Biochemist: The target is a twin-arginine translocation pathway signal protein from Bacteroidota.

Target sequence: MGNERLRPSSKNSRSRIFKIETERKYLSITQKMKRRDAFKKIGLAGIALSTIGISLPSMAQSQDIAKDNLIINRQKMKIANTESPTEFELKHTPEISFLESDEKGFTLVKIHMGSQGIVHPTLENHWIDYMKIYKNDKLVASTEFEKGSIRGFSEYFIKLEKGNVVLVEIGCNLHGIWTNTATF

Starting minibinder: QIDFPNMSLEDLRELLENAGPDDEQYMLQALIAYQDQAAAEFGAQSPEARALIEEGKRLFREWRQNQ

Co-folded model of the target and the binder:
Amino acid sequence: MGNERLRPSSKNSRSRIFKIETERKYLSITQKMKRRDAFKKIGLAGIALSTIGISLPSMAQSQDIAKDNLIINRQKMKIANTESPTEFELKHTPEISFLESDEKGFTLVKIHMGSQGIVHPTLENHWIDYMKIYKNDKLVASTEFEKGSIRGFSEYFIKLEKGNVVLVEIGCNLHGIWTNTATF
Amino acid sequence: QIDFPNMSLEDLRELLENAGPDDEQYMLQALIAYQDQAAAEFGAQSPEARALIEEGKRLFREWRQNQ
Repeated sequence: MGNERLRPSSKNSRSRIFKIETERKYLSITQKMKRRDAFKKIGLAGIALSTIGISLPSMAQSQDIAKDNLIINRQKMKIANTESPTEFELKHTPEISFLESDEKGFTLVKIHMGSQGIVHPTLENHWIDYMKIYKNDKLVASTEFEKGSIRGFSEYFIKLEKGNVVLVEIGCNLHGIWTNTATF
Repeated sequence: QIDFPNMSLEDLRELLENAGPDDEQYMLQALIAYQDQAAAEFGAQSPEARALIEEGKRLFREWRQNQ
């Protein structure tokens, strides 16, 4: 059953000129909105038609472009005064903990997105969008995070020997690139 | 003040350029609307839309630096 609130029937009124002018304004707005909607549908239909015989840009490619548009700030950041960090700085600084080691020389490394119990937000338009882990300046892991999907911390068994330096780099899509280190 | 879908590219650019309210979520929604409008008008992968999208990011970063 359609909602009559969305599409009122026309009715006779007394002032034709005023009514016509008002209706032209609403028609212009609705035509613009309908053209916008039709372009979206034509784009989806074009994708469907192309899958009949040849590959086309997928919906996944469209989402990748939309995610990239939200990557606004890649400035390198740091805590300005390590003796008195702000909540903003702590929220963005990864915290590295070394937990148990196994018999094969792998150590469970916990990486928290935010320090001192502060958890960075995870929203569709504001999140930690990637993390890189280095051991002695060599990249050992690189992870991209989808919008609004991964919160809190990650844990990895990393092959570590005493004296190895772990560096974690995380990017906030809005507030830049933040790093921290810890020595095993 | 969430009527961004009814604003033109020119209106949205002016909001971003002229230091809108000191409200990061509001300004982020304005930026998203600007980017969406550019993509709708020129095509998301067109050189024109890409240029407007990057300009919007620059305006947002400049706004934030002045807060």

Structural biologist: All structures and binding effects here are computed predictions, not experimental findings.

Biochemist: What does the binder swap Q25K do to affinity for the target?

Structural biologist: It reduces predicted affinity. Gln25, in the binder's second helix, hydrogen-bonds to the target's Asn125, and with lysine no reliable bound arrangement emerges. A longer, positive side chain that can only donate hydrogen bonds may suit that partner poorly.

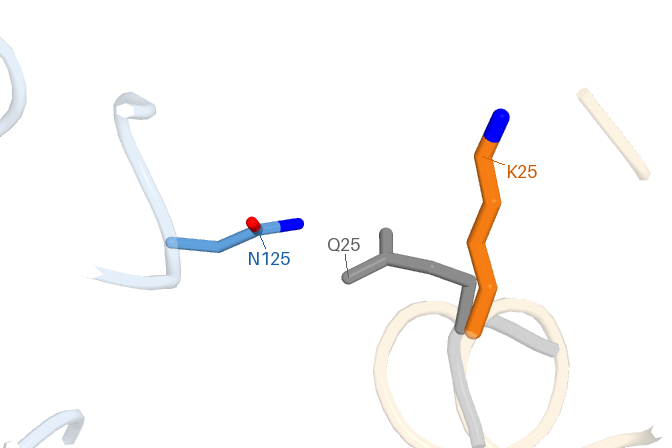
Q25K overlaid on the earlier pose near Asn125, with the old side chain gray, the new one orange and target residues blue. These views use one predicted model apiece and draw its polar contacts as dashes; the text goes by what most predictions agree on, which may be fewer bonds.

Biochemist: Would L31V strengthen the binder's grip?

Structural biologist: No, the predicted grip weakens greatly. Leu31, also in the second helix, rests against the target's Ile72, and the variant has no dependable placement. Valine is shorter and less comfortable in helices, so it may fail to preserve that hydrophobic contact.

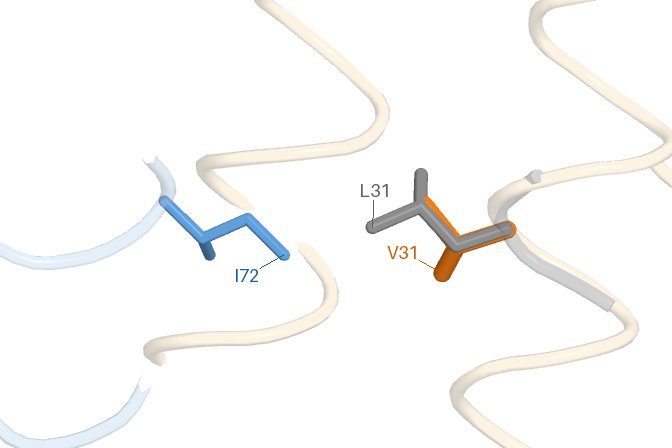
L31V overlaid on the earlier pose, beside the target's Ile72.

Biochemist: If the L28I/L31M/Q45S/I53L variant were made, would it lose grip?

Structural biologist: Yes, its modelled grip loosens sharply. On the target, Asn125 and Leu174 normally meet the binder's Leu28, Ile72 meets Leu31, Ile65 meets Gln45, and Asn69 meets Ile53. Reshaping all these contacts leaves the docking uncertain, and I cannot blame any one swap.

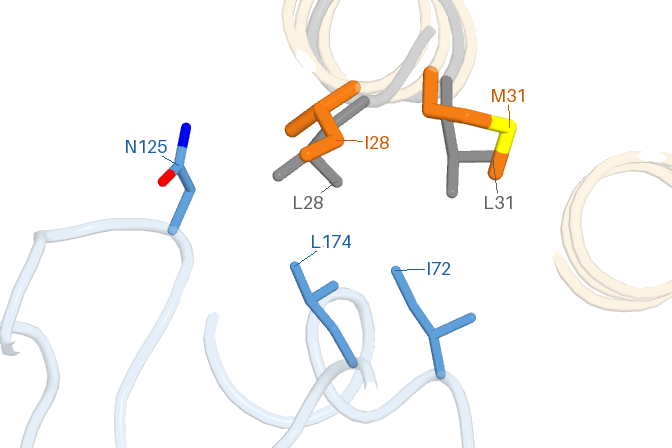
L28I/L31M overlaid on the earlier pose, with the target's Ile72, Asn125 and Leu174.

Biochemist: What does K57H/F60L/R61K/R64F do to the strength of the complex?

Structural biologist: It is predicted to weaken it greatly, with no convincing binding mode. In the binder's third helix, Lys57 hydrogen-bonds to the backbone of target Asp68 and Ile71. Arg61 does likewise at target Ile72, which Phe60 also touches, while Arg64 only grazes the target. Shorter replacements might miss those backbone partners, though the swaps are not separated.

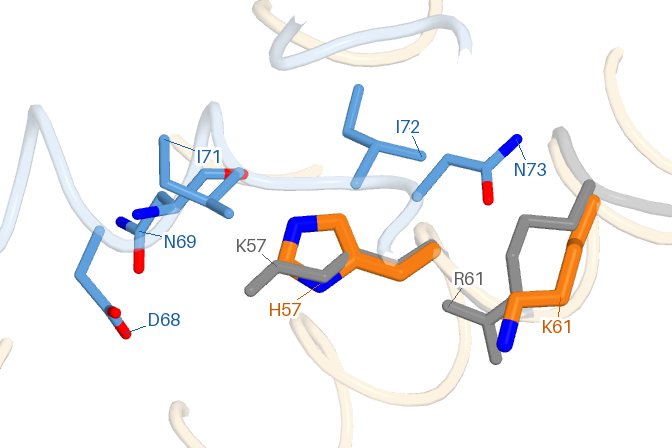
K57H/R61K overlaid on the earlier pose, along the target's Asp68, Asn69, Ile71 and Ile72.

Biochemist: How does Q25E affect affinity?

Structural biologist: It raises predicted affinity, making this the best design so far. Glutamate keeps the hydrogen bond to target Asn125, and the binder shifts. Its Pro5 now meets target Met33 and Lys34, and its Asn6 backbone hydrogen-bonds to target Arg36. Given the lysine result, position 25 seems to prefer a hydrogen-bond acceptor, although the gain may come from those distant contacts.

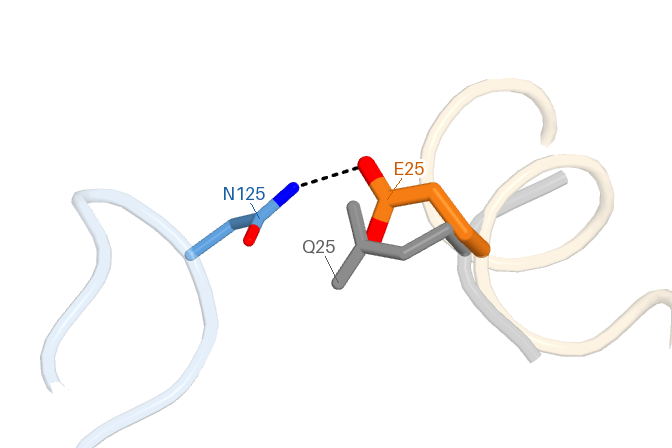
Q25E beside the target's Asn125, with the old binder overlaid on the variant's pose.

Biochemist: Building on Q25E, would P5A/L15W/E24I/M27K tighten the grip?

Structural biologist: No, the computed grip is far weaker, and the binder finds no clear position. Its Pro5, Leu15 and Met27 cover a largely hydrophobic target patch around Tyr26, Ile29 and Met33, while its Glu24 hydrogen-bonds to target His175. Isoleucine cannot make that side-chain bond, and added bulk or charge could disturb the patch.

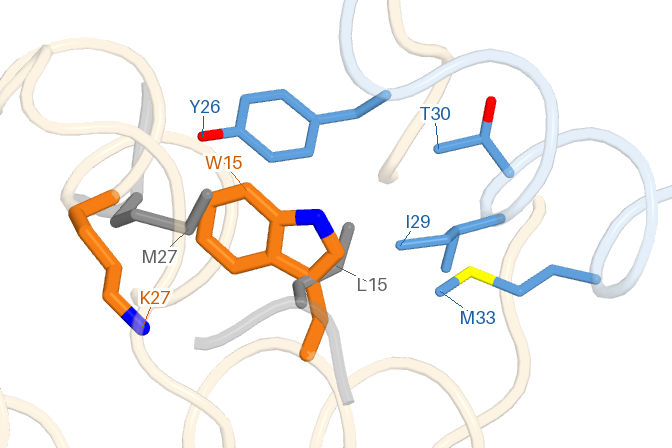
L15W/M27K overlaid on the earlier pose, facing the target's Tyr26, Ile29 and Met33.

Biochemist: Would the binder lose grip with L28Y?

Structural biologist: Yes, the prediction is a much looser grip. Leu28 lies against the target's Asn125 and Leu174, and with tyrosine the complex cannot be modelled reliably. The contacts do not explain why, so this result speaks only to tyrosine in this particular background.

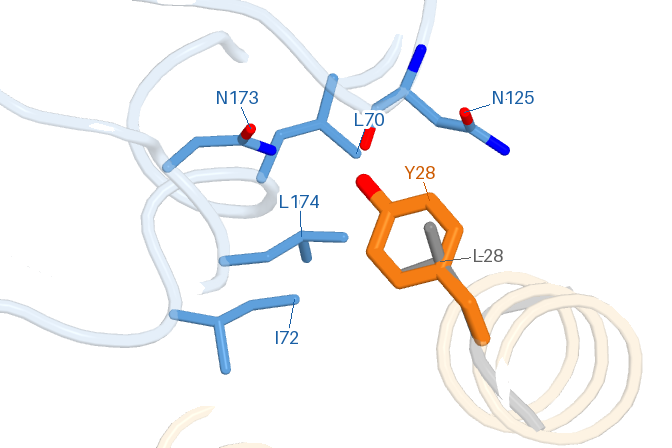
L28Y overlaid on the earlier pose, near the target's Ile72, Asn125 and Leu174.

Biochemist: What does L15I/N18Y/D22W/D23M do to the complex?

Structural biologist: It weakens it in the model, and the binder shifts. The new Tyr18 and Trp22 pick up contacts with target Lys25, Phe18 and Lys19. However, binder Ile15 and Pro5 no longer touch target Met33. Replacing Asp23 also removes a salt bridge to target Lys25 and a hydrogen bond to target Tyr26. The added aromatic packing apparently fails to cover those losses.

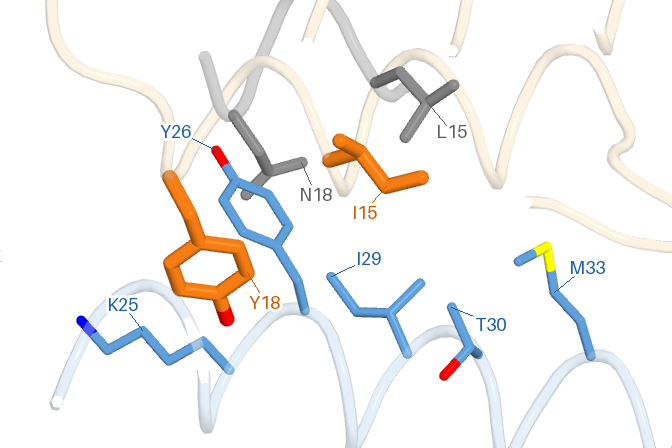
L15I/N18Y beside the target's Lys25, Tyr26, Ile29 and Met33.

Biochemist: What happens to affinity with Y26E/Y34F/F42Y/R50Q?

Structural biologist: Predicted affinity falls. The binder's Tyr26 lies across the target's Thr22, Glu23 and Tyr26, whereas glutamate keeps only Thr22. The other swapped positions make no lasting target contact. Losing the ring and placing an acid near target Glu23 is a plausible cause, though not an isolated one.

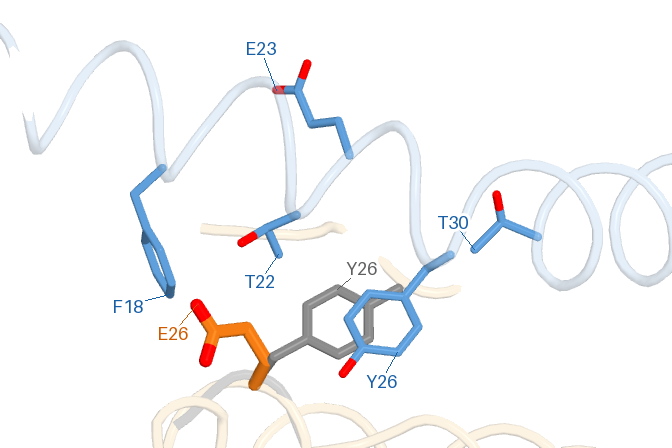
Y26E near the target's Thr22, Glu23 and Tyr26.

Biochemist: Would E14F/Y26K/Q29L/Q35F strengthen the grip?

Structural biologist: No, the modelled grip is much weaker, with no trustworthy docking. The swaps remove the Glu14 salt bridge to target Lys32, the binder's Tyr26 ring, and the Gln35 hydrogen bond to the backbone of target Asn69. Binder Gln29 has no stable contact to lose. Any of those losses could matter.

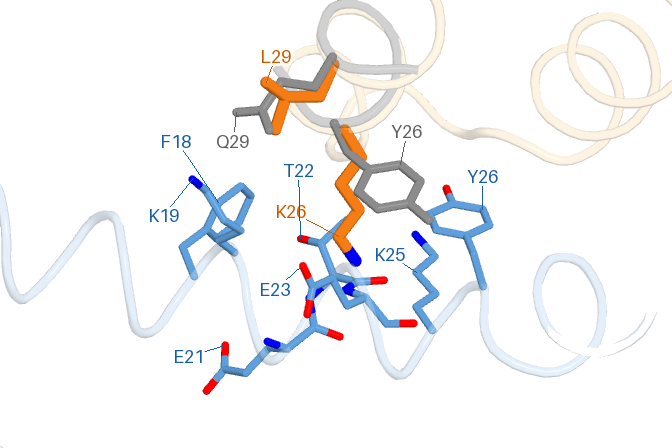
Y26K/Q29L overlaid on the earlier pose, near the target's Thr22, Glu23 and Tyr26.

Biochemist: Would a Q35T variant lose grip?

Structural biologist: Yes, its predicted grip loosens greatly, and its placement becomes unclear. Gln35 extends from the second helix to lean on target Asn69 and hydrogen-bond to its backbone. Threonine is polar too, but probably too short to do that job.

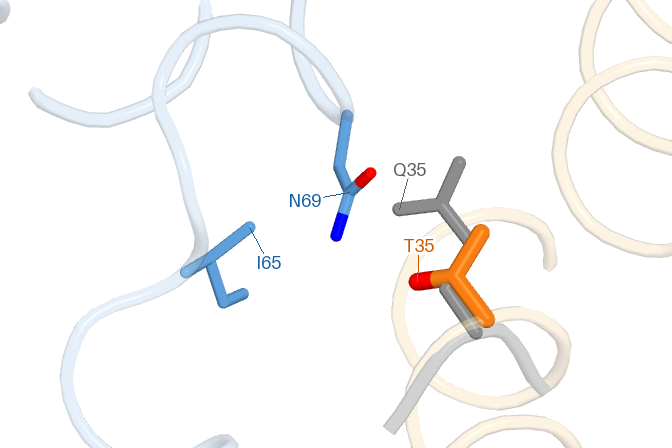
Q35T overlaid on the earlier pose, with the target's Ile65 and Asn69.

Biochemist: What does L28M/A40I/Q65L do to the strength of the complex?

Structural biologist: The model has it far weaker, with no settled arrangement. Binder Ala40 and Gln65 only brush target Met59 and Gln75. That makes Leu28, against target Asn125 and Leu174, the natural suspect, but the evidence does not single it out.

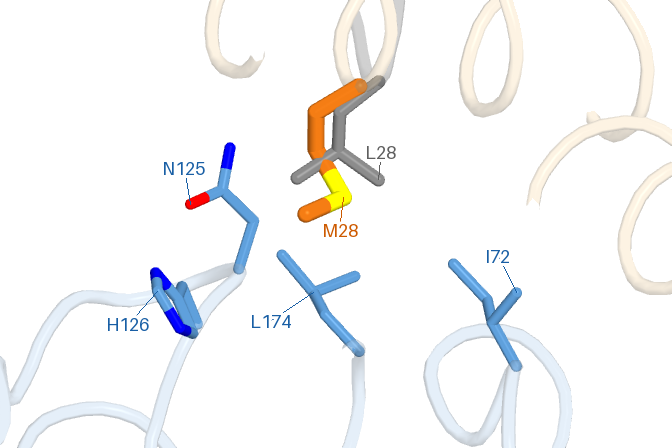
L28M overlaid on the earlier pose, among the target's Ile72, Asn125 and Leu174.

Biochemist: What does L15F/M27I/I32N/K57F do to affinity?

Structural biologist: It reduces predicted affinity sharply, leaving the binding mode unresolved. Binder Leu15 and Met27, which both touch target Tyr26, change shape, and Ile32 turns polar beside target Leu70. Phenylalanine also cannot replace the hydrogen bonds from Lys57 to the target's backbone. Each is a possible contributor.

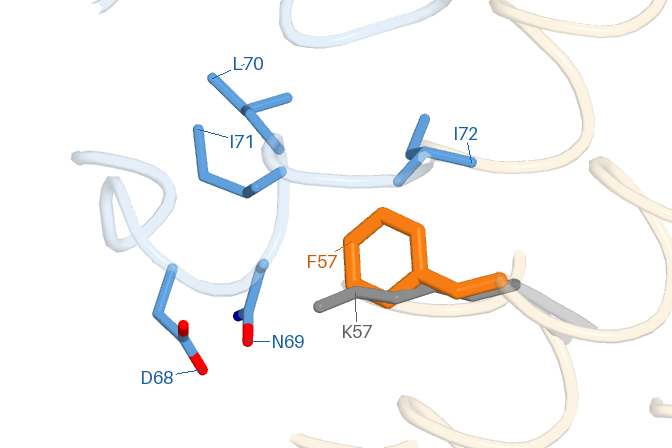
K57F overlaid on the earlier pose, near the target's Asp68, Asn69, Ile71 and Ile72.

Biochemist: Would Y34F alone strengthen the grip?

Structural biologist: No, predicted binding stays roughly where it is. Neither ring at this second-helix position contacts the target consistently, so the hydroxyl seems dispensable. A hydrogen bond appears between the binder's Asn6 backbone and target Asp37, but Q25E remains the best design so far.

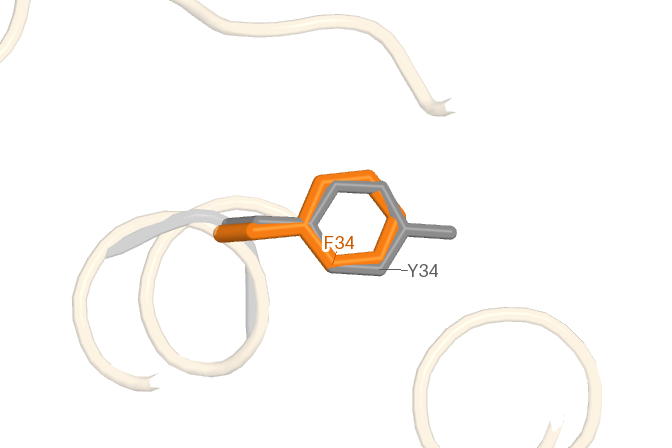
Y34F, with no target residue close enough to be drawn.

Biochemist: Would the binder lose grip with I32L?

Structural biologist: No, its computed grip stays about the same, and the swap is not kept. Both side chains rest on the target's Leu70, which suggests that either hydrophobic shape serves there.

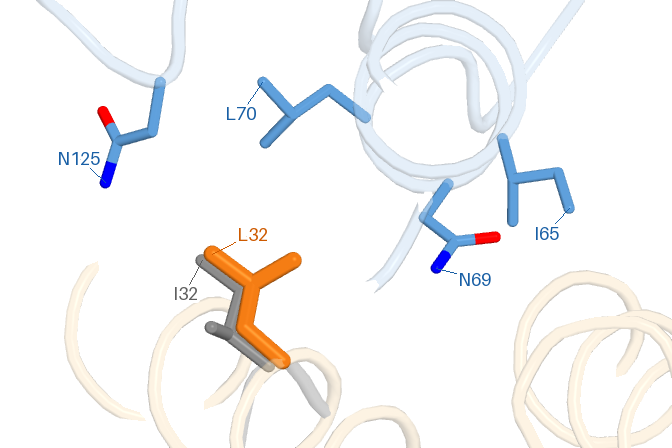
I32L with the target's Asn69, Leu70 and Asn125.

Biochemist: What does I32L/A44P/R64M do to the complex?

Structural biologist: It is predicted to strengthen it, and this becomes the best design so far. Leu32 still meets target Leu70, while Pro44, in a binder loop, gains contact with target Gln61. Met64 settles against target Asn73, whereas arginine only skims target Phe88 and His175. Binder Lys57 also forms a salt bridge with target Asp68. Since I32L alone changes little, the gain probably involves one or both of the other swaps.

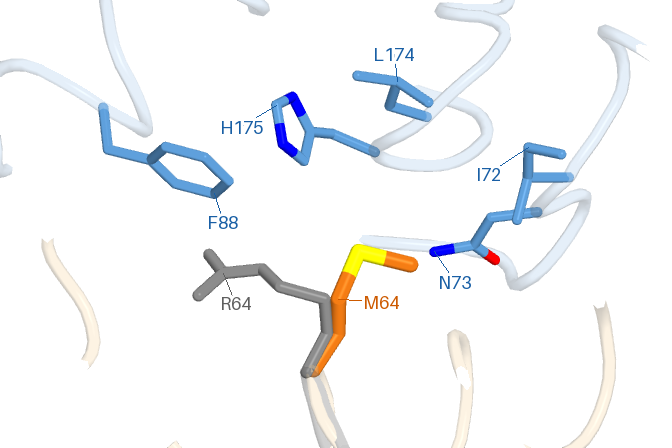
R64M near the target's Asn73, Phe88 and His175.

Biochemist: On that background, what does L28Y/Y34F/A38V/W63Y do to affinity?

Structural biologist: It raises predicted affinity, and all these swaps are kept. Tyr28 retains leucine's contacts with target Asn125 and Leu174, adds Ile72, and hydrogen-bonds to Asn173 and the Asn125 backbone. Binder Leu32 trades target Leu70 for Asn125, and binder Phe60 reaches target Leu174. The Glu25 hydrogen bond and Lys57 salt bridge disappear.

The other swapped residues have no persistent target contact. Since L28Y is so damaging when added to Q25E alone, it appears to depend on the swaps around it, though I cannot say which.

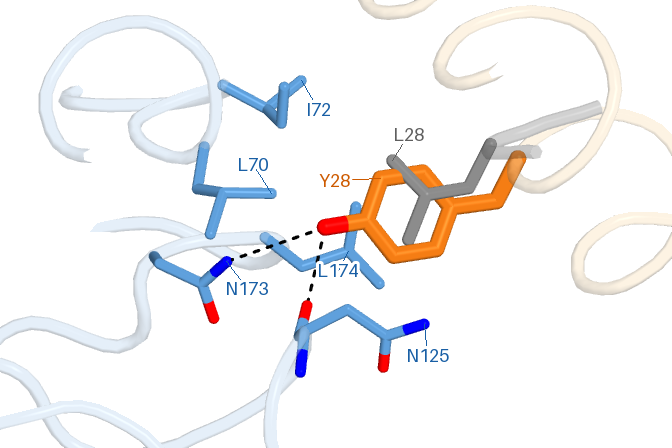
L28Y among the target's Ile72, Asn125, Asn173 and Leu174.

Biochemist: Which design is best overall?

Structural biologist: That last one, carrying Q25E/L28Y/I32L/Y34F/A38V/A44P/W63Y/R64M. It is predicted to bind far better than the starting design, with a confidently modelled interface.

Final sequence: QIDFPNMSLEDLRELLENAGPDDEEYMYQALLAFQDQVAAEFGPQSPEARALIEEGKRLFREYMQNQ

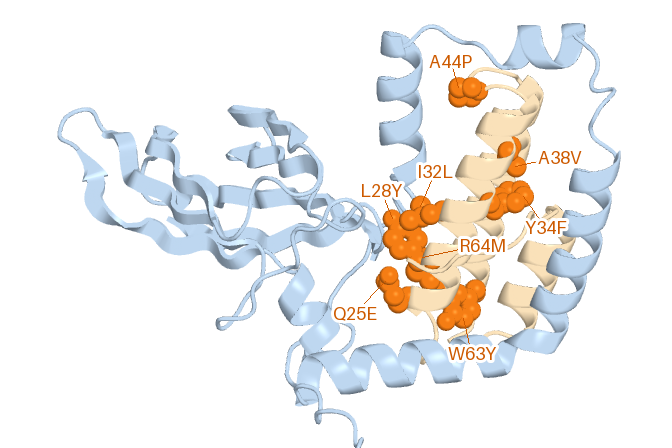
The final complex, with the target pale blue, the binder pale orange and side chains that differ from the start as orange spheres.

Biochemist: What does this target want from a binder?

Structural biologist: Around the target's Ile72 and Leu174, the predictions favor hydrophobic packing from binder Leu31 and Phe60, joined in the right background by Tyr28 with its hydrogen-bonding hydroxyl. They favor long polar side chains, Gln35, Lys57 and Arg61, that reach the target's backbone from Asp68 to Ile72. Nearby, the best design places Met64 against target Asn73 and Glu24 by target His175.

Along the target helix bearing Tyr26, Ile29 and Met33, they favor nonpolar cover from binder Pro5, Leu15, Tyr26 and Met27. Binder Asp11, Glu14 and Asp23 pair with that helix's Arg36, Lys32 and Lys25. Much of this rests on contacts and grouped swaps, so individual contributions are uncertain.

The single swaps give the firmest guidance: the predictions favor glutamate at binder position 25 and argue against lysine there, valine at 31, threonine at 35, and tyrosine at 28 without supporting changes.